The target was the CHAT domain-containing protein from Nostoc sphaeroides, possibly just one domain of it.

Target sequence: MEGKQKQTDYMSKEYRNFKIALAIAQEIKDRQLEANALASLGSAYSSLEDYPKAIDYQEQSLAIALRVDSSVKTAEILTIYTFYQF

Starting minibinder: SEKLNVIKRQIEKLQETAKEKGASKKQVFKILRKSHEKFIAKAKQGPLTDEDFEEIFNEAIEDIKNLN

Structure prediction before any mutation:
């Protein structure tokens, strides 16, 4: 119980930082930074064992990465997304 | 997007094939690690195409079918 509560508190702070990064990326229209922030949010939710939200954020990240043709980063996001399906 | 739909369809087919074969998560991840390396190699040559997704995922599906 306490270990999970401490990890949840830590991930809530990391979640806030990634939400700020996402907002900045959207403001400056940096699609690569946006995809990175979304992938980081997905990882944060995976650490909380909220896999539906983790998958949703990874899918959003993948959709953006595919549009900007960020080839190596796209392959990395694709792998994470695919592993979460199993 | 069209690319995302191709990817989702291939992942569904991978899931179905793994279920039919009774593949363990460990077996699937070992195969998908090889897929990742192939995606990275292709990505260093240029943007990934629908054909790249289909080719590499189809190879993973065949690898699952060939598990002992």
């Amino acid at each position: 119980m306490e270990g999970k509560q401490k990890q949840t508190d830590y991930m809530s702070k990391e979640y806030r930082n990634f939400k700020i990064a996402l907002a900045i990326a959207q403001e400056i229209k940096d699609r690569q930074l946006e995809a990175n922030a979304l992938a980081s949010l997905g990882s944060a939710y995976s650490s909380l064992e909220d896999y539906p939200k983790a998958i949703d954020y990874q899918e959003q990240s993948l959709a953006i990465a595919l549009r900007v043709d960020s080839s190596v980063k796209t392959a990395e996001i694709l792998t994470i997304y695919t592993f979460y399906q199993f | 997007s069209e690319k995302l739909n191709v990817i989702k369809r291939q992942i569904e087919k991978l899931q179905e094939t793994a279920k039919e074969k009774g593949a363990s998560k460990k077996q699937v991840f070992k195969i998908l690690r090889k897929s990742h390396e192939k995606f990275i190699a292709k990505a260093k040559q240029g943007p990934l195409t629908d054909e790249d997704f289909e080719e590499i995922f189809n190879e993973a599906i065949e690898d699952i079918k060939n598990l002992n």

All structures and binding outcomes here are computed predictions, not measurements.

The first mutant carried Phe39Leu in the binder's second helix, where the phenylalanine had rested against the target's Leu78. The replacement seemed inconsequential for predicted binding, and the starting design was kept. Leu39 touched the target's Ala75 instead, while the binder's Leu48 lost its own contact there, so the gains and losses may have cancelled.

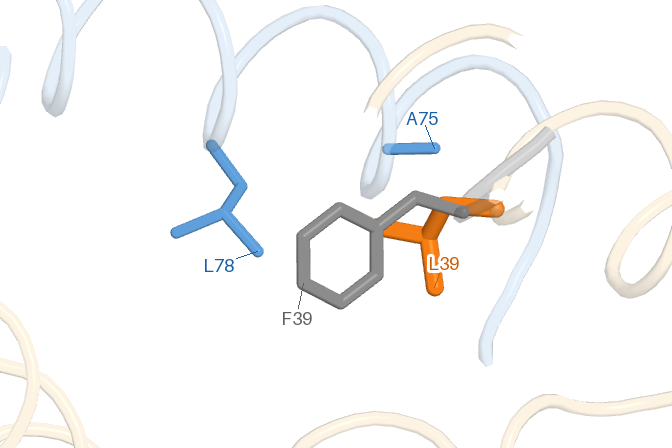
Phe39Leu beside the target's Ala75 and Leu78, with the old side chain in gray, the new one in orange and target residues in blue. These views use one predicted model apiece and draw its polar contacts as dashes; a bond that most other predictions lack is treated as absent in the text.

Leu32Gln changed a second-helix leucine that lay against the target's Thr82, Phe83 and Phe86. Introduced into the binder, it gave a severely compromised predicted affinity. The mutant could not be placed reliably on the target. Covering a polar amide with aromatic rings probably cost it the water it would otherwise hydrogen-bond to.

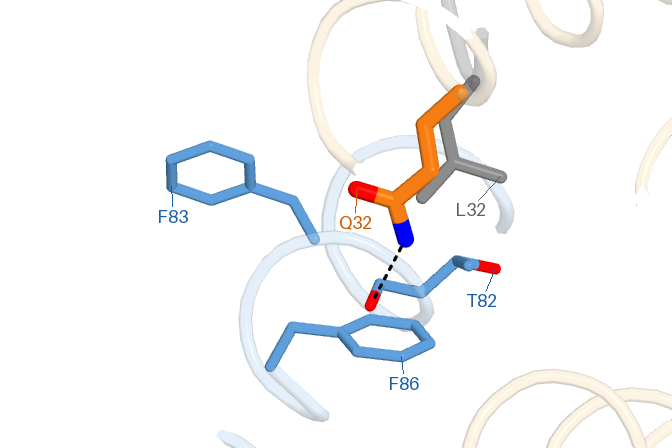
Leu32Gln with the target's Thr82, Phe83 and Phe86.

Leu14Met and Ile40Met came together. Leu14, in the first helix, had grazed the target's Phe86, and Ile40, in the second, had sat on its Ala75. Once both were introduced, the design became a weaker binder in the model. Met14 brushed the target's Thr82 and Phe86, and Met40 reached Glu76 as well as Ala75. The extra reach may not have repaid the cost of ordering two flexible side chains, though neither could be blamed individually.

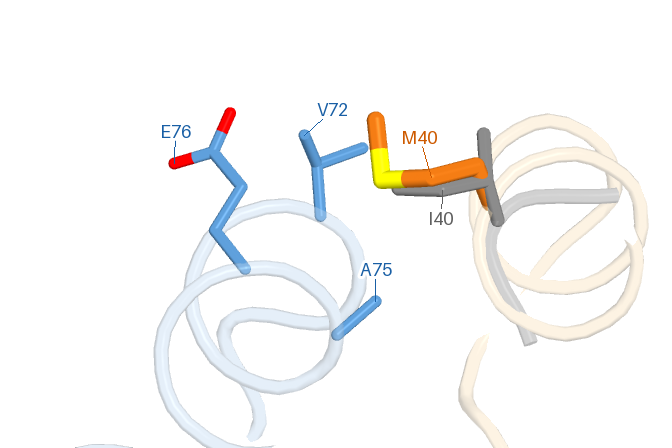
Ile40Met with the target's Val72, Ala75 and Glu76.

Leu48Glu altered the loop after the binder's second helix, where leucine had touched the target's Ala75. Once it was made, the predicted interaction was badly undermined. No dependable binding arrangement emerged, plausibly because a carboxylate is poorly suited to covering an alanine methyl group.

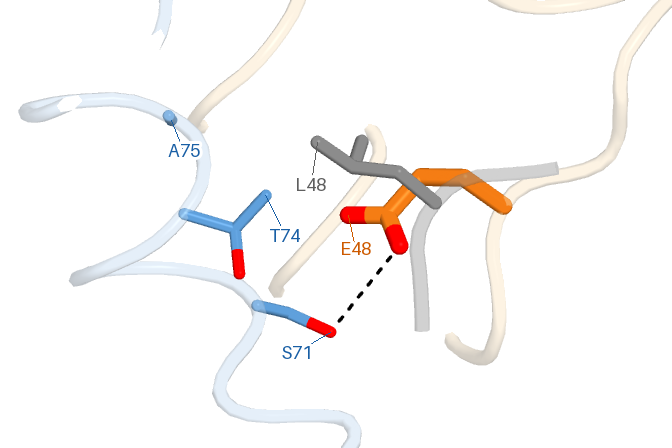
Leu48Glu with the target's Ser71, Thr74 and Ala75.

The next mutant paired Lys25Asp with Leu32Ala, both in the second helix. Lys25 had only skimmed the target's Phe86, while Leu32 had nestled against Thr82, Phe83 and Phe86. Predicted binding strength was far lower than for the best design so far, and the complex was too uncertain to read contacts from. Alanine likely left a gap beside the aromatic rings, but the charge reversal at position 25 could also have contributed.

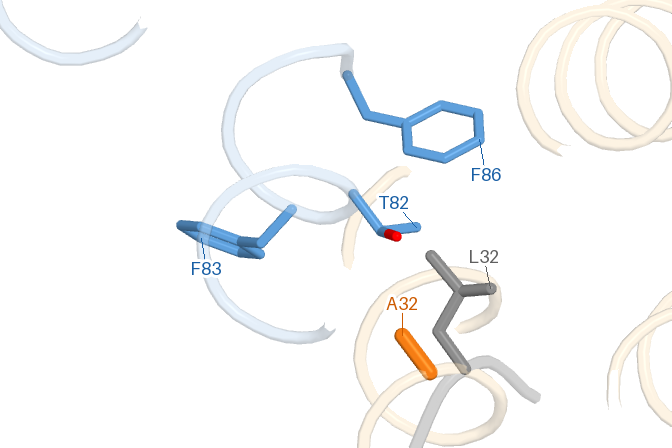
Leu32Ala with the target's Thr82, Phe83 and Phe86.

Ile11Gln replaced a first-helix residue that leaned on the target's Tyr81, Thr82 and Gln85. In the model, it proved unfavorable to binding. Gln11 still touched Tyr81 and Thr82, and even hydrogen-bonded to the threonine, but no longer met Gln85. The new bond apparently did not make up for losing a branched, nonpolar side chain.

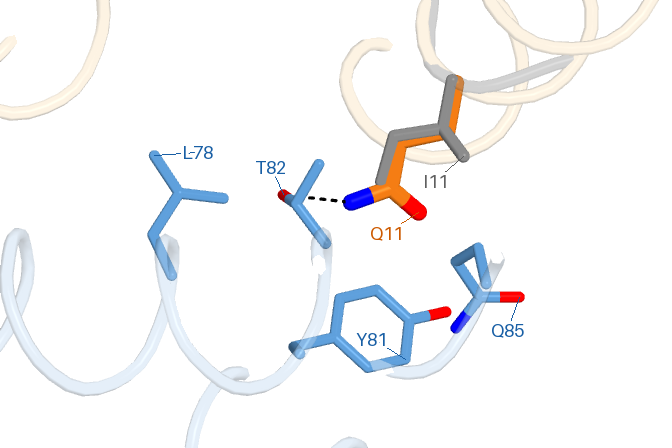
Ile11Gln with the target's Leu78, Tyr81, Thr82 and Gln85.

Gln15Phe sat one turn along the same helix, where glutamine had hydrogen-bonded to the backbone of the target's Gln85 and lain against Phe86. It gave a greatly compromised predicted affinity, with no trustworthy placement of the binder. A phenyl ring cannot make that hydrogen bond, and its bulk may also have crowded the end of the target's helix.

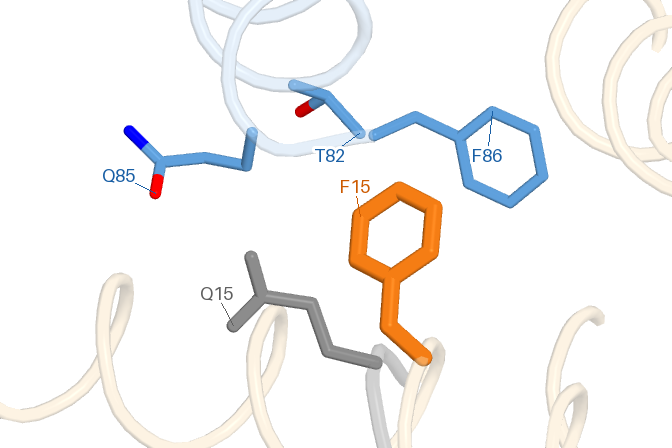
Gln15Phe with the target's Thr82, Gln85 and Phe86.

Ala18Val and Leu48Phe were tried as a pair. The binder's Ala18 had just reached the target's Phe86, and its loop residue Leu48 had touched Ala75. With both introduced, the design became a tighter binder in the prediction and took over as the best design so far. Val18 and the binder's Leu14 now sat against Phe86, while Phe48 covered the target's Thr74 as well as Ala75. Larger nonpolar side chains probably filled out both ends of the interface, although their separate shares were unknown.

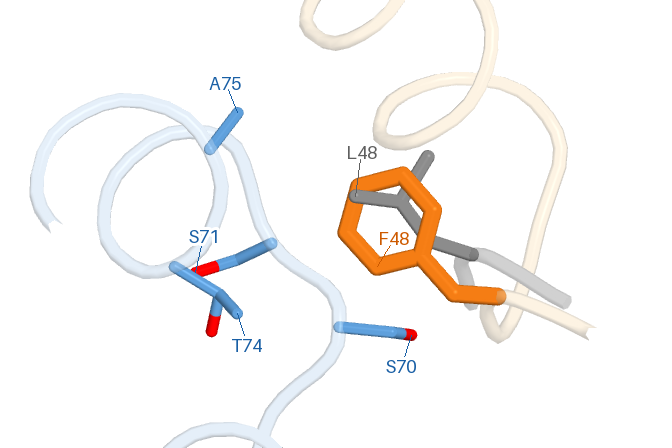
Leu48Phe with the target's Ser70, Ser71, Thr74 and Ala75.

On that new background came Leu4Glu with Ile11Lys, both in the first helix. Leu4 had contacted the target's Glu59 and Leu62, and Ile11 its Tyr81, Thr82 and Gln85. Once these replacements were made, the modelled interaction was severely undermined, and the binder's position became uncertain. Both put charge where nonpolar side chains had been, and Glu4 may additionally have been repelled by Glu59.

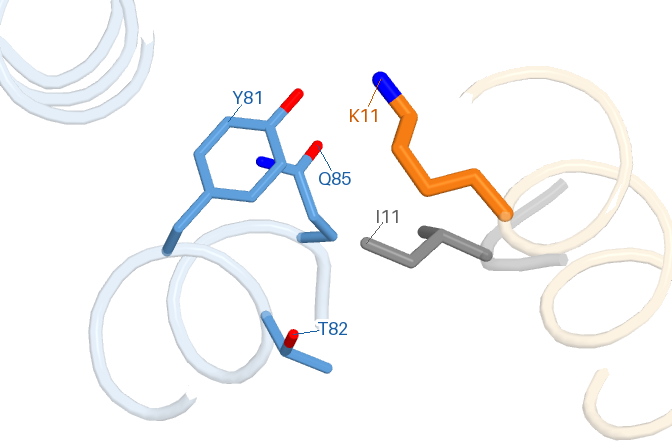
Ile11Lys, laid onto the earlier design's pose, with the target's Tyr81, Thr82 and Gln85.

Leu4Tyr changed only the leucine facing the target's Glu59 and Leu62. Predicted binding strength for this mutant was much lower than for the best design so far. Tyr4 touched the same residues, but the binder's Lys8 no longer lay against Glu59. The larger ring may have disturbed its neighbor, though that small change hardly explained so large a drop.

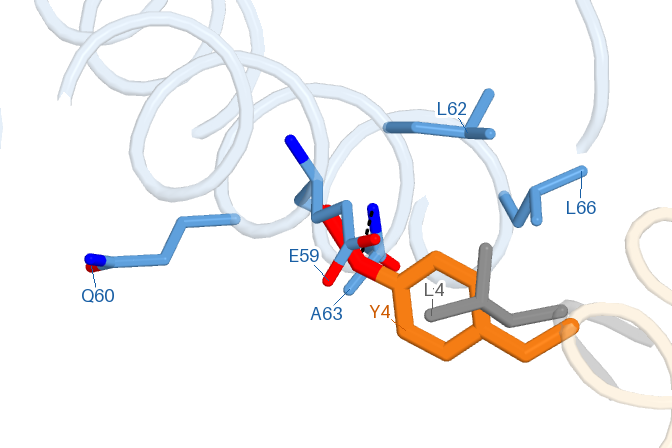
Leu4Tyr with the target's Glu59, Gln60, Leu62, Ala63 and Leu66.

Ile40Pro replaced the second-helix isoleucine resting on the target's Ala75. Placed in the best design so far, it seemed favorable to predicted binding and was carried forward. Pro40 made no consistent target contact, and the binder's His36 lost its hydrogen bond to the target's Thr79. However, the binder's Phe39, Phe53 and Phe57 gained contacts with the target's Ala75, Thr74 and Leu78, respectively. Proline usually disrupts helices, but here its compact ring or a slight bend may have let those neighbors settle closer.

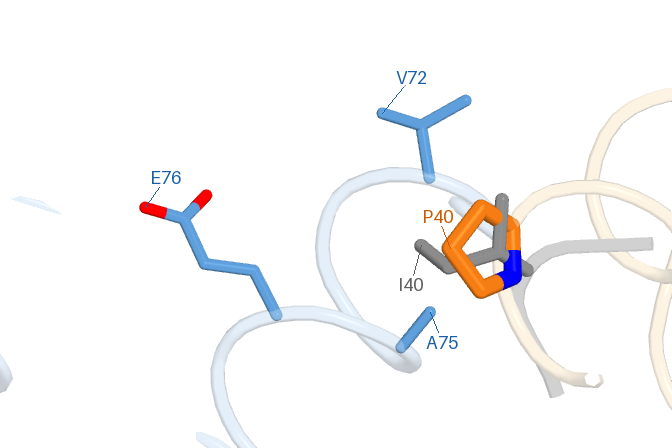
Ile40Pro with the target's Val72, Ala75 and Glu76.

Phe39Leu was then tried again, with the phenylalanine now touching both Ala75 and Leu78 of the target. It gave an improved predicted affinity, and this mutant became the best design so far. Leu39 kept both contacts, the binder's Ile7 reached the target's Tyr81, and its His36 hydrogen-bonded to Thr82, although the backbone bond from the binder's Gly46 to Ser71 disappeared. The same replacement had been neutral in the starting design, so the smaller side chain probably suited the fit created by the intervening changes.

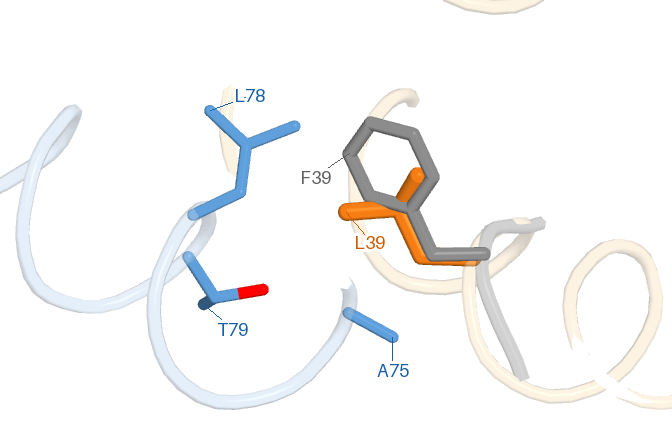
Phe39Leu with the target's Ala75, Leu78 and Thr79.

Leu32Gln was also repeated, with the leucine still set against the target's Thr82, Phe83 and Phe86. Once it was introduced, the design was predicted to be a far weaker binder, again without a credible bound arrangement. The gains elsewhere apparently had not relieved the need for a nonpolar side chain here.

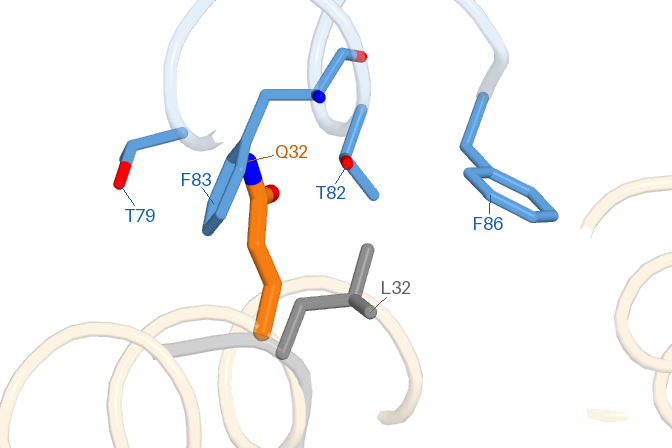
Leu32Gln, laid onto the earlier design's pose, with the target's Thr79, Thr82, Phe83 and Phe86.

Lys3Glu reversed a charge near the start of the first helix, where lysine had lain across the target's Leu66. With this replacement, the computed interaction was undermined. Glu3 still touched Leu66, but the binder's Leu4 no longer did. Glutamate's shorter nonpolar stretch may have covered that leucine less well, and its charge may have been unwelcome near the target's acidic residues.

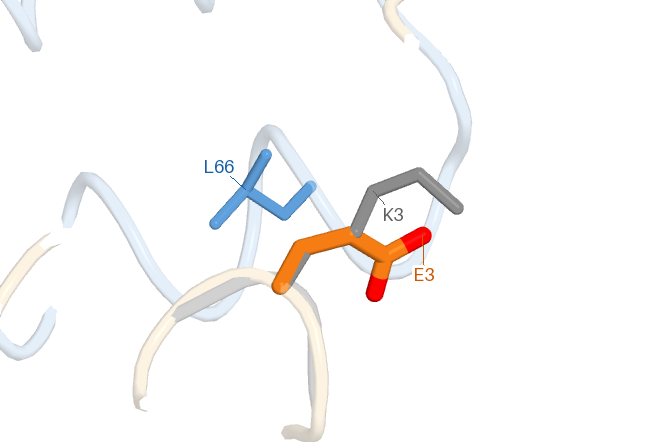
Lys3Glu with the target's Leu66.

Pro40Met replaced the second-helix proline, which only just met the target's Ala75. Predicted binding strength fell far below that of the best design so far. Met40 made glancing contacts with the target's Val72, Ala75 and Glu76. The binder's His36 switched its hydrogen bond from Thr82 back to Thr79, its Gly46 bonded to Ser71 again, and its Val18 touched Phe86, but its Ile7 left Tyr81. This partial return to the older arrangement suggested that proline mattered through how it seated the binder.

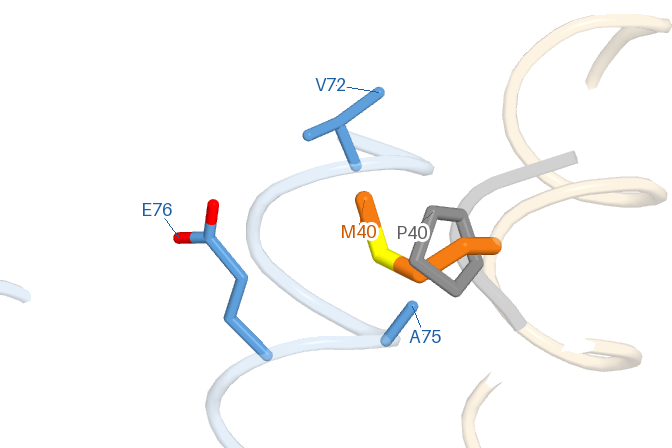
Pro40Met with the target's Val72, Ala75 and Glu76.

Leu4Gln changed the first-helix leucine, which in this background touched the target's Glu59, Leu62 and Leu66. The replacement seemed highly unfavorable to predicted binding, and the model could not settle on a complex. Glutamine is not very different in size, so its polarity beside the target's leucines was the likelier problem.

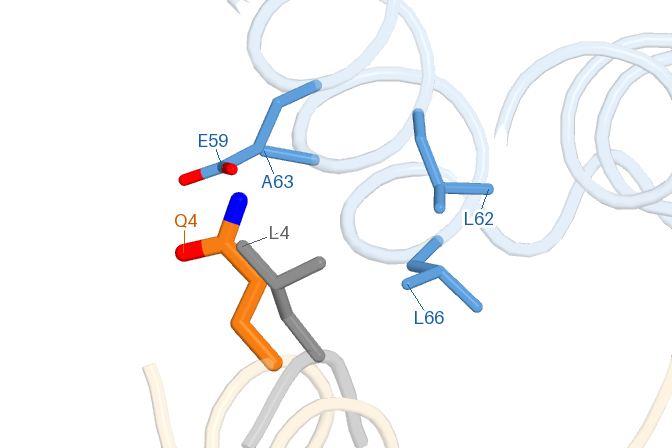
Leu4Gln, laid onto the earlier design's pose, with the target's Glu59, Leu62, Ala63 and Leu66.

Leu4His put an imidazole in place of that same leucine, next to the target's Glu59, Leu62 and Leu66. It gave a sharply compromised predicted affinity. His4 touched Glu59, Ala63 and Leu66 but missed Leu62. The binder's Val18 gained contact with the target's Phe86, while its Lys8 stopped resting on Glu59 and its His36 lost the bond to Thr82. Taken with the other replacements here, this suggested that the site needed both leucine's shape and its nonpolar character.

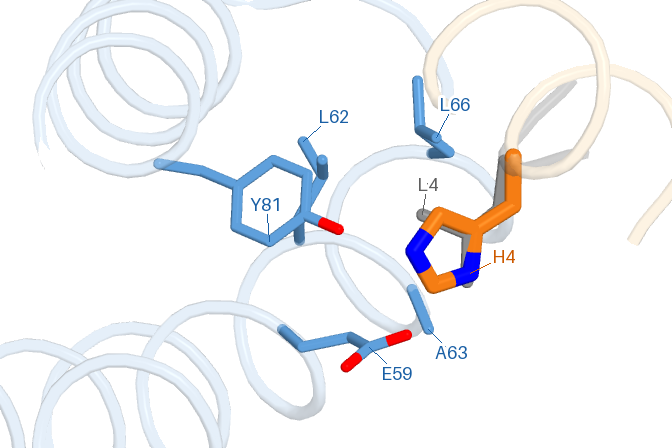
Leu4His with the target's Glu59, Leu62, Ala63, Leu66 and Tyr81.

Leu14Ile was combined with Phe48Met. The binder's Leu14 had rested on the target's Phe86, and its Phe48 had spanned Ser71, Thr74 and Ala75. Once both were introduced, the design became a much weaker binder in the model. Ile14 kept its contact, whereas Met48 merely brushed Ser71 and Ala75. Among other shifts, the binder's Ile7 left the target's Tyr81, and its His36 bond and Phe57 contact with Thr82 were lost. Removing the broad ring was a plausible cause, but Ile14 could not be cleared.

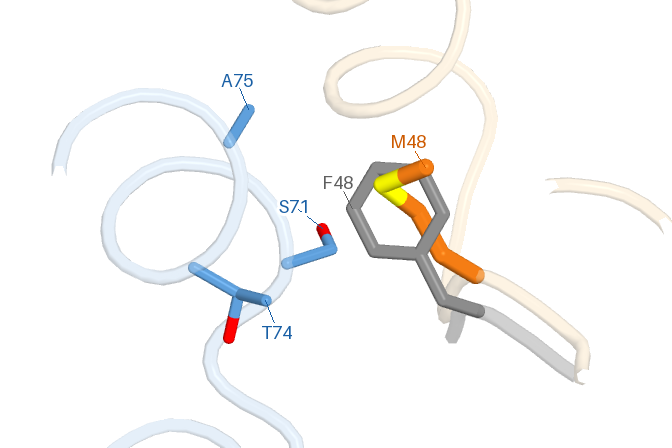
Phe48Met with the target's Ser71, Thr74 and Ala75.

Phe48Pro changed that loop residue alone, removing the ring that lay over the target's Ser71, Thr74 and Ala75. Once it was made, the predicted interaction was heavily undermined. Pro48 reached only Ser71. The binder's Val18 and Pro40 picked up contacts, but its Leu4, Phe29 and Leu39 lost theirs with the target's Leu66, Phe86 and Leu78, respectively. Proline was probably too small to cover the patch and may also have reshaped the loop.

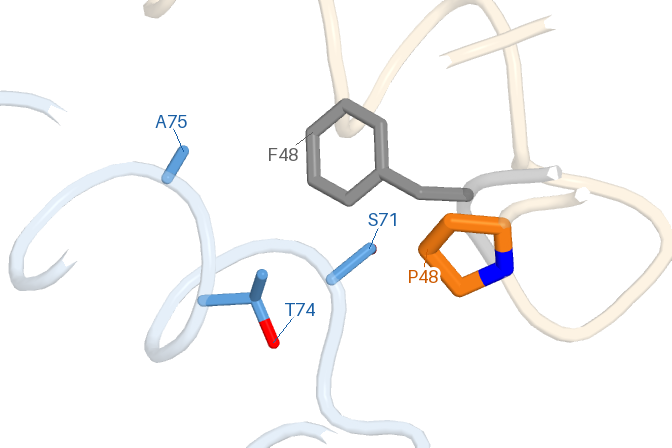
Phe48Pro with the target's Ser71, Thr74 and Ala75.

The best design overall carried Ala18Val, Phe39Leu, Ile40Pro and Leu48Phe. It was predicted to bind far better than the starting design, and its interface was modelled with confidence.

Final sequence: SEKLNVIKRQIEKLQETVKEKGASKKQVFKILRKSHEKLPAKAKQGPFTDEDFEEIFNEAIEDIKNLN

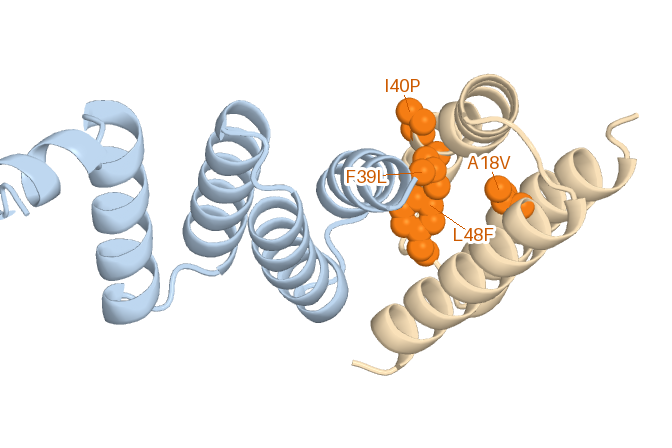
The whole final complex, with the target in pale blue, the binder in pale orange and side chains that differ from the start as orange spheres.

Overall, the predictions favored close nonpolar coverage of the target's helical surface from Glu59 to Phe86. At one end, that meant leucine at binder position 4 against the target's Leu62 and Leu66, and lysine over glutamate at position 3. The binder's Lys8 formed a salt bridge with the target's Glu59, though it was never varied. At the other end, they favored binder Ile11 against the target's Tyr81, Leu32 against Phe83 and Phe86, and Gln15 to hydrogen-bond to the backbone of Gln85. The binder's Leu14, Val28 and Phe29 also surrounded Phe86. Val18 arrived only alongside Phe48 and made no steady contact in the final model, so its value remained uncertain.

Around the target's Thr74, Ala75 and Leu78, the predictions favored a broad aromatic ring at binder position 48, a compact proline at 40 and, in that setting, leucine at 39. The binder's Ile7, Phe53 and Phe57 helped cover Leu78, and its His36 bonded to Thr82, all without being tested directly. The models argued against polar or charged side chains at binder positions 4, 11 and 32, aromatic rings at 4 and 15, methionine at 40, and glutamate or proline at 48.